# Replacements in a minibinder against a Nocardia transcriptional regulator

The target is a transcriptional regulator from Nocardia, possibly a single domain of it.

Target sequence: MPKYSRAEPGGGLDSVFRALADPTRRAIVERLARGPASVSDLAAPFDAALPTIVQHLKALEAGQVVSSAKIGRVRTYQLVPGAFGAAIEWLGRQRPPAERQLDRLAALLEKSAKTTQGEEQ

Starting binder: SKQKEIIKEAKDLFDETIKNYRAEMKELEDKIKEASSSSDSEDSEVKETRLIIKYRYYKYRIEKGLKIAKNKLKELES

Predicted starting complex, target first:
């Protein structure tokens, strides 16, 4: 009965990090952030064989980081909107102790600026 | 003066923040080395990549904030 997926499209945290575990895939993502592109557009700046670029694109598509559509004989790739949401949220929850100290430092410097303005406020 | 005391306190906190930041980054570097020593599996690659992205994100955020604080300290001393 159910090859039935759970309705949640992928792009979970591990899926994103797995897709981005390769420098070439990261460079492809950077290019697609500037707009959609064909395989030949994506391959042009790399010193890699075309089949290698296609393998990277398949991995990114499987991780739901990119999607593609065929218009005529040309397949165009684009970033999936929101593909990095889980990773961005995860990073936002990571607050190292030095960041908390930096907040204290910023507050102290703001206090110093008020003291420089004098007792008149 | 009170201004002088606040500036001294800010300088001490700035130095302490750098010290703790360096220790935290060293710890992440060690974790990345541990992850890369077994990077022949996909799970190891994901762990290593997660640690590298975390490292670069923290470095960017903290060093940006320290640069701003350093400039403000320089302003207050002029």
């Amino acid at each position: 009965m159910p090859k039935y997926s759970r309705a949640e499209p992928g792009g979970g945290l591990d899926s994103v990090f797995r897709a981005l575990a390769d420098p070439t895939r990261r460079a492809i993502v950077e290019r697609l952030a500037r707009g959609p592109a064909s395989v030949s557009d994506l391959a042009a700046p790399f010193d890699a064989a075309l089949p290698t670029i296609v393998q990277h694109l398949k991995a990114l598509e499987a991780g739901q980081v990119v999607s593609s559509a065929k218009i005529g004989r040309v397949r165009t790739y684009q970033l999936v909107p929101g593909a990095f949401g889980a990773a961005i949220e995860w990073l936002g929850r990571q607050r190292p102790p030095a960041e908390r100290q930096l907040d204290r430092l910023a507050a102290l410097l703001e206090k110093s600026a008020k003291t420089t303005q004098g007792e008149e406020q | 003066s009170k201004q002088k005391e606040i500036i001294k306190e800010a300088k001490d906190l700035f130095d302490e923040t750098i010290k703790n930041y360096r220790a935290e980054m060293k710890e992440l570097e060690d974790k990345i080395k541990e992850a890369s020593s077994s990077s022949d599996s996909e799970d190891s690659e994901v762990k290593e990549t997660r640690l590298i992205i975390k490292y670069r994100y923290y470095k960017y955020r903290i060093e940006k904030g320290l640069k701003i604080a350093k400039n403000k300290l320089k302003e207050l001393e002029s």

Every structure and binding outcome here is a computed prediction, and none has been measured.

## Mutant 1: Q3M, L13F, T49I, Y58T

The starting binder is the first template. Its Gln3 hydrogen-bonds to target Thr116, while Leu13 meets Arg104 and Leu105, Thr49 meets Phe17 and Ala21, and Tyr58 meets Gln94 and Pro96.

As a result of these replacements, predicted affinity is lost, and the template stays. Binder Met3 still touches target Thr116 and Ile49 adds Arg26, but Phe13 only grazes Leu105 and Thr58 gives up Gln94. The losses may outweigh the gain.

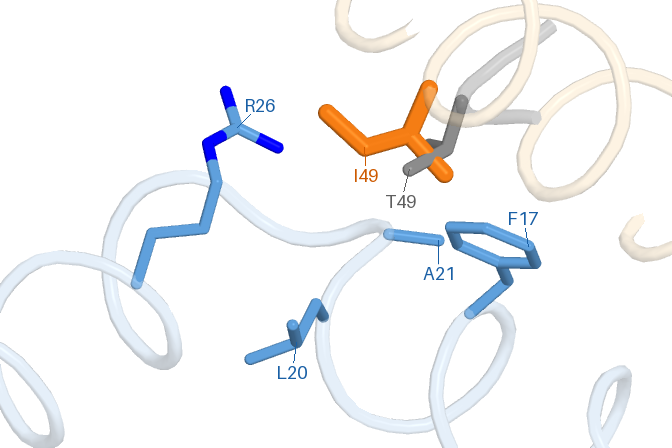
T49I beside target Phe17, Ala21 and Arg26, with the old side chain gray, the new one orange and target residues blue. The close-ups each come from a single predicted structure, whose polar contacts are dashed; only those that persist from model to model count as bonds in the text.

## Mutant 2: E42W, V46R, A69W, L76H

Binder Glu42 forms a salt bridge with target Arg18, Val46 touches Asp14 and Arg18, Ala69 touches Leu105, and Leu76 skims Leu109, Ser112 and Thr116.

Versus the template, this mutant is predicted to be a far weaker binder and is dropped. No reliable complex emerges. Possibly Arg46 repels target Arg18, or tryptophan overfills the space at binder position 69.

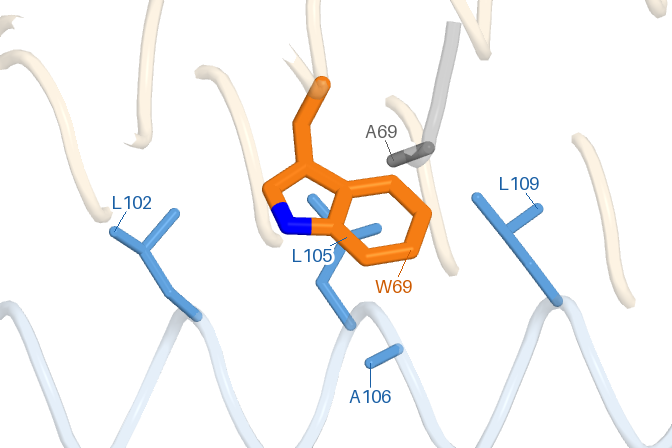
A69W with target Leu102, Leu105, Ala106 and Leu109.

## Mutant 3: T17V

Here T17V is examined, where binder Thr17 rests against target Gln101.

Modelled binding is essentially unaffected, so Thr17 stays. Val17 keeps target Gln101 and adds Leu102, which binder Leu66 releases. The similarly sized valine seems merely to redistribute contacts.

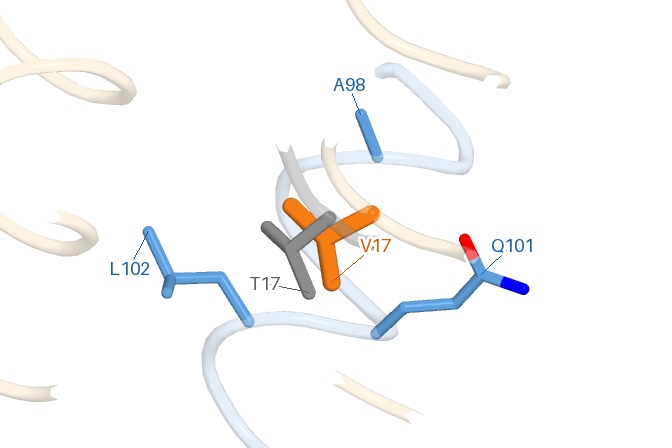
T17V with target Ala98, Gln101 and Leu102.

## Mutant 4: R50K

Binder Arg50 lies against target Phe17 and Trp90.

Computed against the template, R50K is about flat for binding and is not kept. Lys50 retains both aromatic neighbors and adds a salt bridge to target Asp14. The cost of stripping water from the charges may offset their attraction.

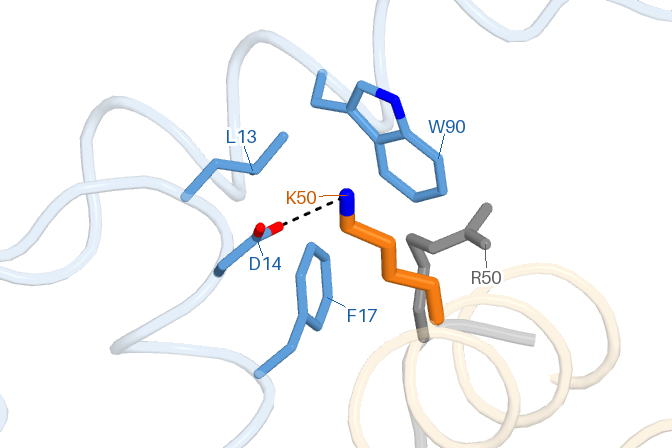
R50K with target Asp14, Phe17 and Trp90.

## Mutant 5: Q3K, E42A, Y58A, I62A

Binder Gln3 and Glu42 make polar links to target Thr116 and Arg18, respectively. Tyr58 touches target Gln94 and Pro96, and Ile62 touches Glu99.

These replacements cost predicted affinity, and the template stands. Lys3 only brushes target Thr116, Ala42 loses Arg18, and Ala58 and Ala62 meet Pro97 instead. Binder Asn20 and Arg61 also lose their polar links to target Gln101 and Glu99, suggesting that the smaller side chains let the interface shift.

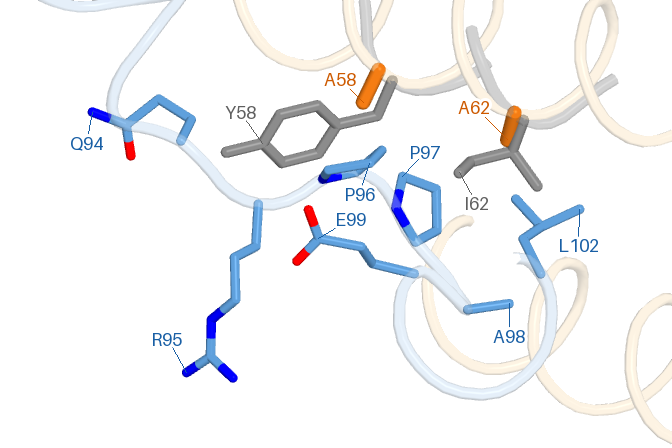
Y58A and I62A with target Gln94, Pro96, Pro97 and Glu99.

## Mutant 6: K54E, Y58D, I62P

In the binder's second helix, Lys54 touches target Trp90, Tyr58 touches Gln94 and Pro96, and Ile62 touches Glu99.

This mutant is expected to bind far more weakly than the template and is discarded. It cannot be placed reliably on the target. Proline may disrupt the helix, and the added negative charge may repel target Glu99.

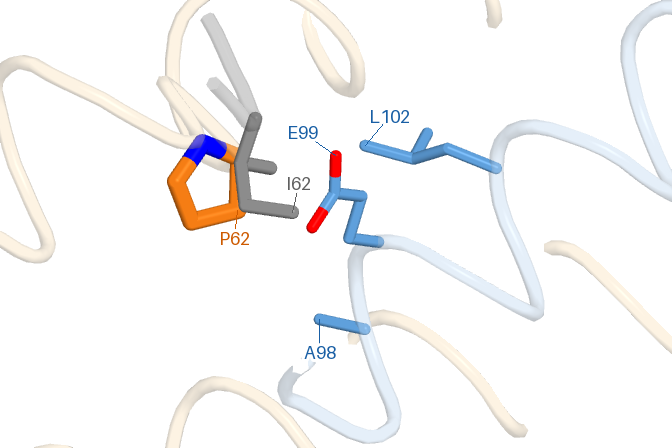
I62P with target Ala98, Glu99 and Leu102.

## Mutant 7: E45N, R50A, I62L

Under examination are binder Glu45, which grazes target Ala21, Arg50, against Phe17 and Trp90, and Ile62, against Glu99.

Predicted binding is little affected, and the template stays. Asn45 remains marginal, Ala50 loses target Trp90, and Leu62 adds Ala98. Binder Lys54 gains a hydrogen bond to target Gln94. Either Arg50 is dispensable or these gains compensate for it.

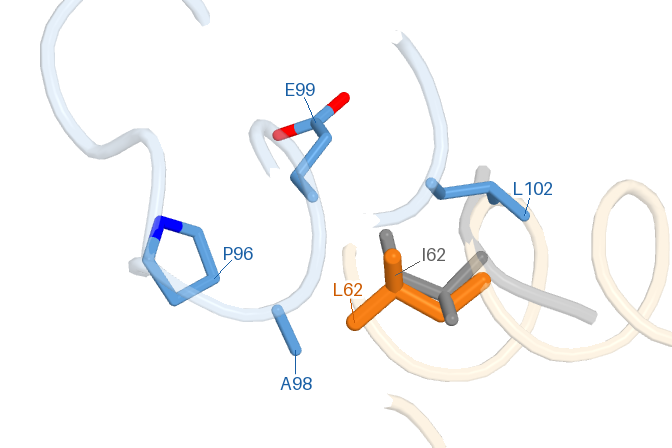
I62L with target Ala98, Glu99 and Leu102.

## Mutant 8: L13M, K54T, Y57F, I62M

Binder Leu13 contacts target Arg104 and Leu105, while Lys54, Tyr57 and Ile62 contact target Trp90, Leu91 and Glu99, respectively.

The computed outcome is positive for binding, and this mutant becomes the template. Met13 and Phe57 keep the old partners, and Thr54 makes only faint contact. Met62 spans target Ala98, Glu99 and Leu102, while binder Arg61 gains hydrogen bonds to the backbone of target Leu91 and Gln94. Flexible methionine may let the helix settle closer, though no single replacement can be credited.

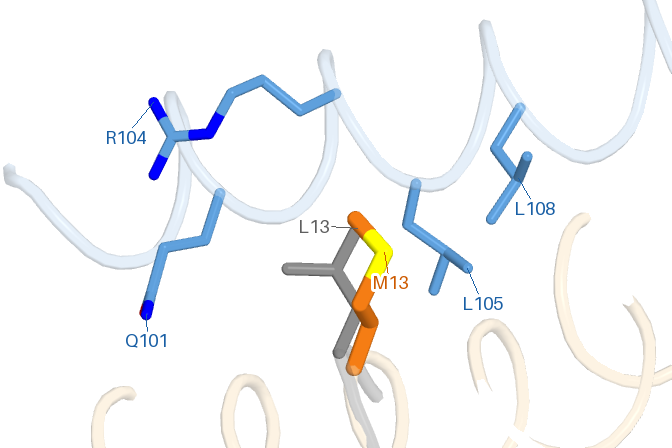
L13M with target Arg104, Leu105 and Leu108.

## Mutant 9: K2R, E9R, M13Y, I53E

Binder Lys2 forms a salt bridge with target Glu120, Glu9 touches Leu108, Met13 touches Arg104 and Leu105, and Ile53 touches Phe17 and Leu91.

As a result of these replacements, much predicted affinity is lost, and none is kept. No dependable bound arrangement is found. Plausible causes are the charge of Glu53 against a hydrophobic patch and the bulk of Tyr13.

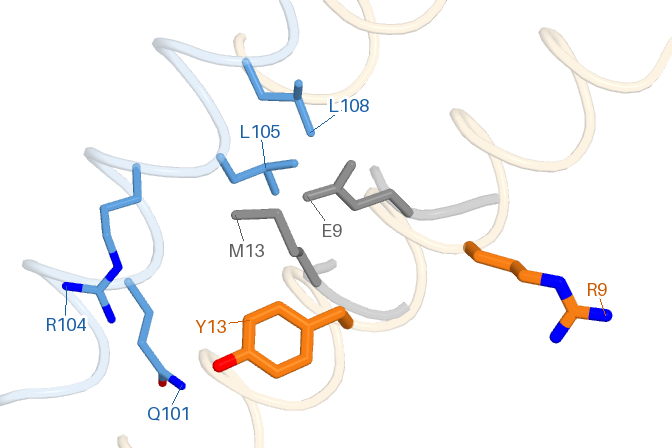
M13Y and E9R laid onto the template's pose, with target Arg104, Leu105 and Leu108.

## Mutant 10: I6F, I53F, L73I

In the current template, Ile6 only skims target Leu108 and Ser112, Ile53 meets Phe17 and Leu91, and Leu73 meets Leu109.

Versus the template, this mutant is predicted to be the stronger binder and takes its place. Phe6 lies against target Leu108, Leu109 and Ser112, Phe53 adds Leu20, and Ile73 keeps Leu109. The rings probably cover their hydrophobic patches more fully, although their separate contributions are unknown.

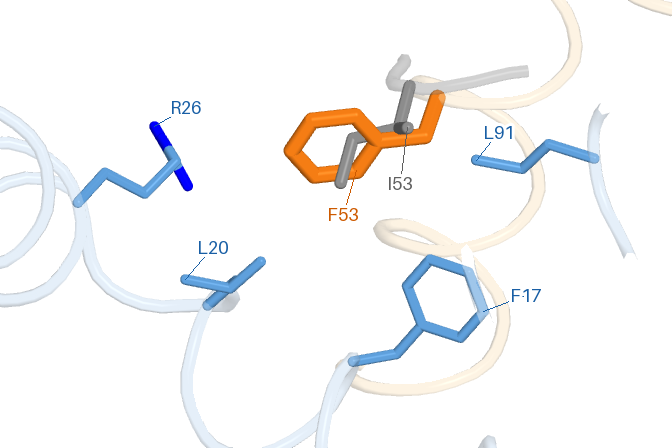
I53F with target Phe17, Leu20 and Leu91.

## Mutant 11: Q3E

Here Q3E is examined, with binder Gln3 now scarcely reaching target Thr116.

Modelled binding is about unchanged, so Gln3 stays. Glu3 has no persistent target contact, which suggests that this peripheral position contributes little.

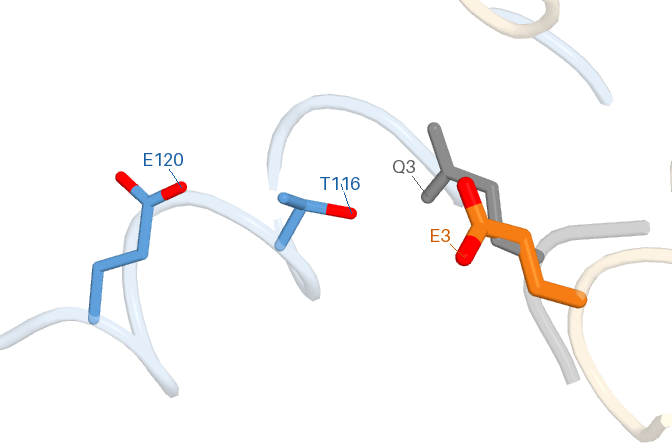
Q3E with target Thr116 and Glu120.

## Mutant 12: R61Y

Binder Arg61 hydrogen-bonds to the backbone of target Gln94 and forms a salt bridge with Glu99.

Computed against the template, R61Y is negative for binding, and Arg61 stays. Tyr61 leans on target Glu99 and hydrogen-bonds to Asp103. A neutral ring apparently cannot match a guanidinium group that serves both a backbone carbonyl and a carboxylate.

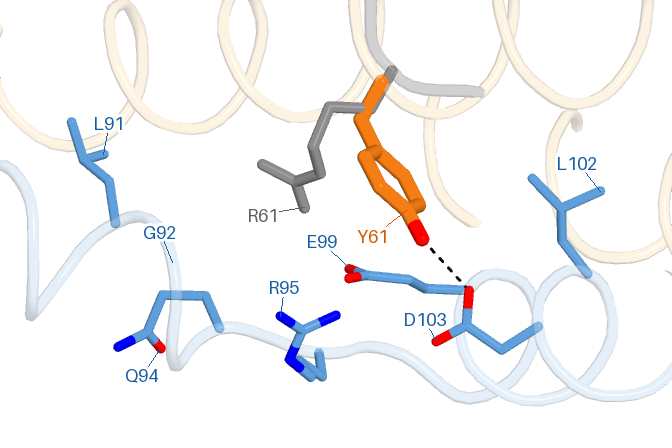
R61Y with target Gln94, Glu99 and Asp103.

## Mutant 13: Q3M, E24Y, R61D, I73A

Binder Gln3 grazes target Thr116, and Glu24 touches Pro96 and Ala98, hydrogen-bonding to the latter's backbone. Arg61 links target Gln94 and Glu99, and Ile73 touches Leu109.

With these replacements, predicted affinity falls sharply, and the template stands. The modelled complex is too uncertain to read. Asp61 probably repels target Glu99, and the changes at binder positions 24 and 73 may add to the loss.

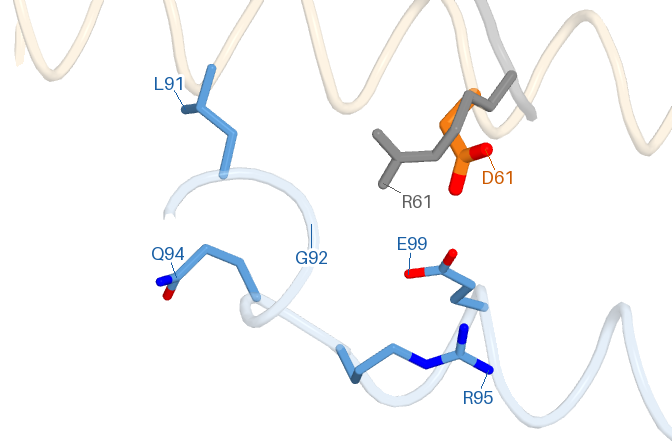
R61D with target Leu91, Gln94 and Glu99.

## Mutant 14: E16D, R50W, L76Q

Binder Glu16 and Leu76 lightly touch target Gln101 and Leu109, respectively, and Arg50 lies against Phe17 and Trp90.

Versus the template, this mutant is expected to be much the weaker binder and is dropped. Asp16 and Gln76 hydrogen-bond to target Gln101 and Ser112, Trp50 keeps both aromatic partners, and binder Val46 loses target Asp14. These contacts do not explain so large a fall.

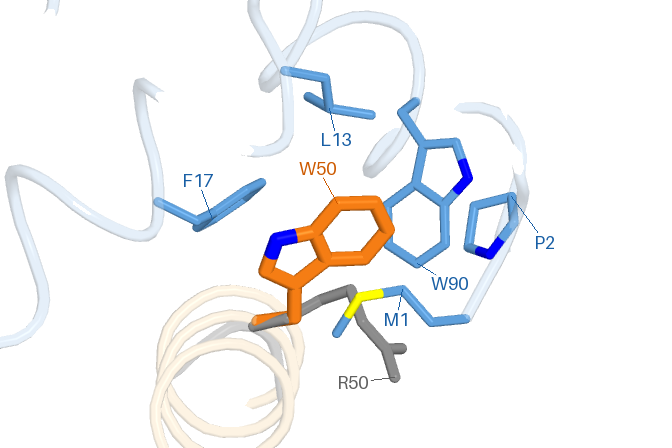
R50W with target Leu13, Phe17 and Trp90.

## Mutant 15: V46A, T49I, R50I

Examined here are binder Val46, against target Asp14 and Arg18, Thr49, against Phe17 and Ala21, and Arg50, against Phe17 and Trp90.

Predicted binding is greatly diminished, and the template stays. Ala46 hardly reaches its partners, while both isoleucines keep theirs. Looser packing at position 46 may contribute, but the contacts leave the size of the loss unexplained.

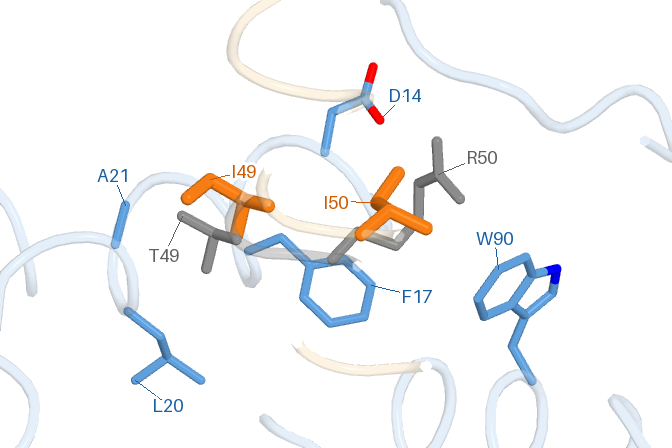
T49I and R50I with target Phe17, Ala21 and Trp90.

## Mutant 16: Y58I

Binder Tyr58 now touches target Pro96 and Glu99 and hydrogen-bonds to the Glu99 backbone.

Computed against the template, Y58I is positive for binding and is kept. Ile58 touches only target Pro96. Binder Thr54 gains target Gln94, Glu24 moves from Pro96 to Pro97, and Val46 loses Asp14. A compact hydrophobic side chain may fit this target loop better, though the contacts alone show no clear advantage.

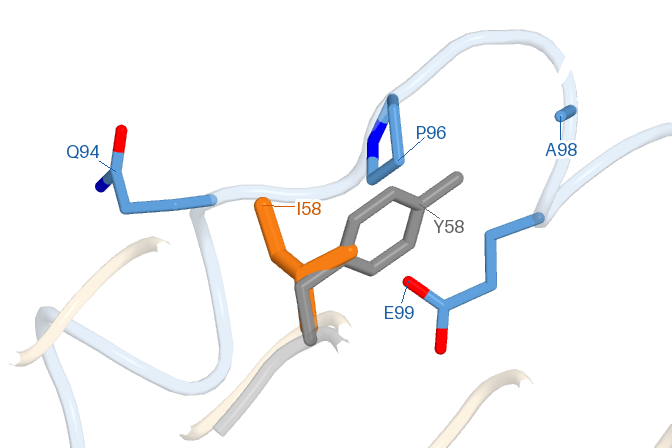
Y58I with target Gln94, Pro96 and Glu99.

## The resulting design

Mutant 16 is the best design overall and is predicted to bind far better than the start. It carries I6F, L13M, I53F, K54T, Y57F, Y58I, I62M and L73I.

Final binder: SKQKEFIKEAKDMFDETIKNYRAEMKELEDKIKEASSSSDSEDSEVKETRLIFTYRFIKYRMEKGLKIAKNKIKELES

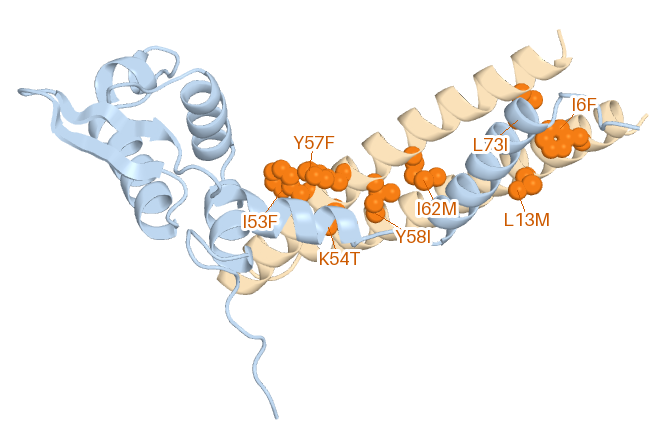
The whole final complex, with the target pale blue, the binder pale orange and side chains that differ from the start as orange spheres.

## What this target wants from a binder

The predictions favor hydrophobic cover on two target patches. At target Phe17, Leu20 and Leu91, they favor aromatic binder residues, Phe53 and Phe57. Along the target helix bearing Leu102, Leu105, Leu108 and Leu109, the cover comes from binder Phe6, Met13, Phe14, Met62, Leu66 and Ile73. The replacements among these arrive in groups, so their individual worth is uncertain.

Between the patches, single replacements give the clearest evidence. The predictions favor binder Arg61, which engages target Glu99 and the backbone of Leu91 and Gln94, and a medium-sized hydrophobic Ile58 against target Pro96. The best model also retains polar links from binder Asn20, Glu24 and Glu42 to target Gln101, the Ala98 backbone and Arg18, respectively. Binder positions 3, 17 and 50 tolerate conservative changes.

The predictions disfavor tyrosine at binder position 61. With less certainty, because the replacements are combined, they also argue against acidic residues at 53, 58 or 61, proline at 62, aromatic rings at 13, tryptophan at 50 or 69, isoleucine at 49, and trimming 46, 58 or 62 to alanine.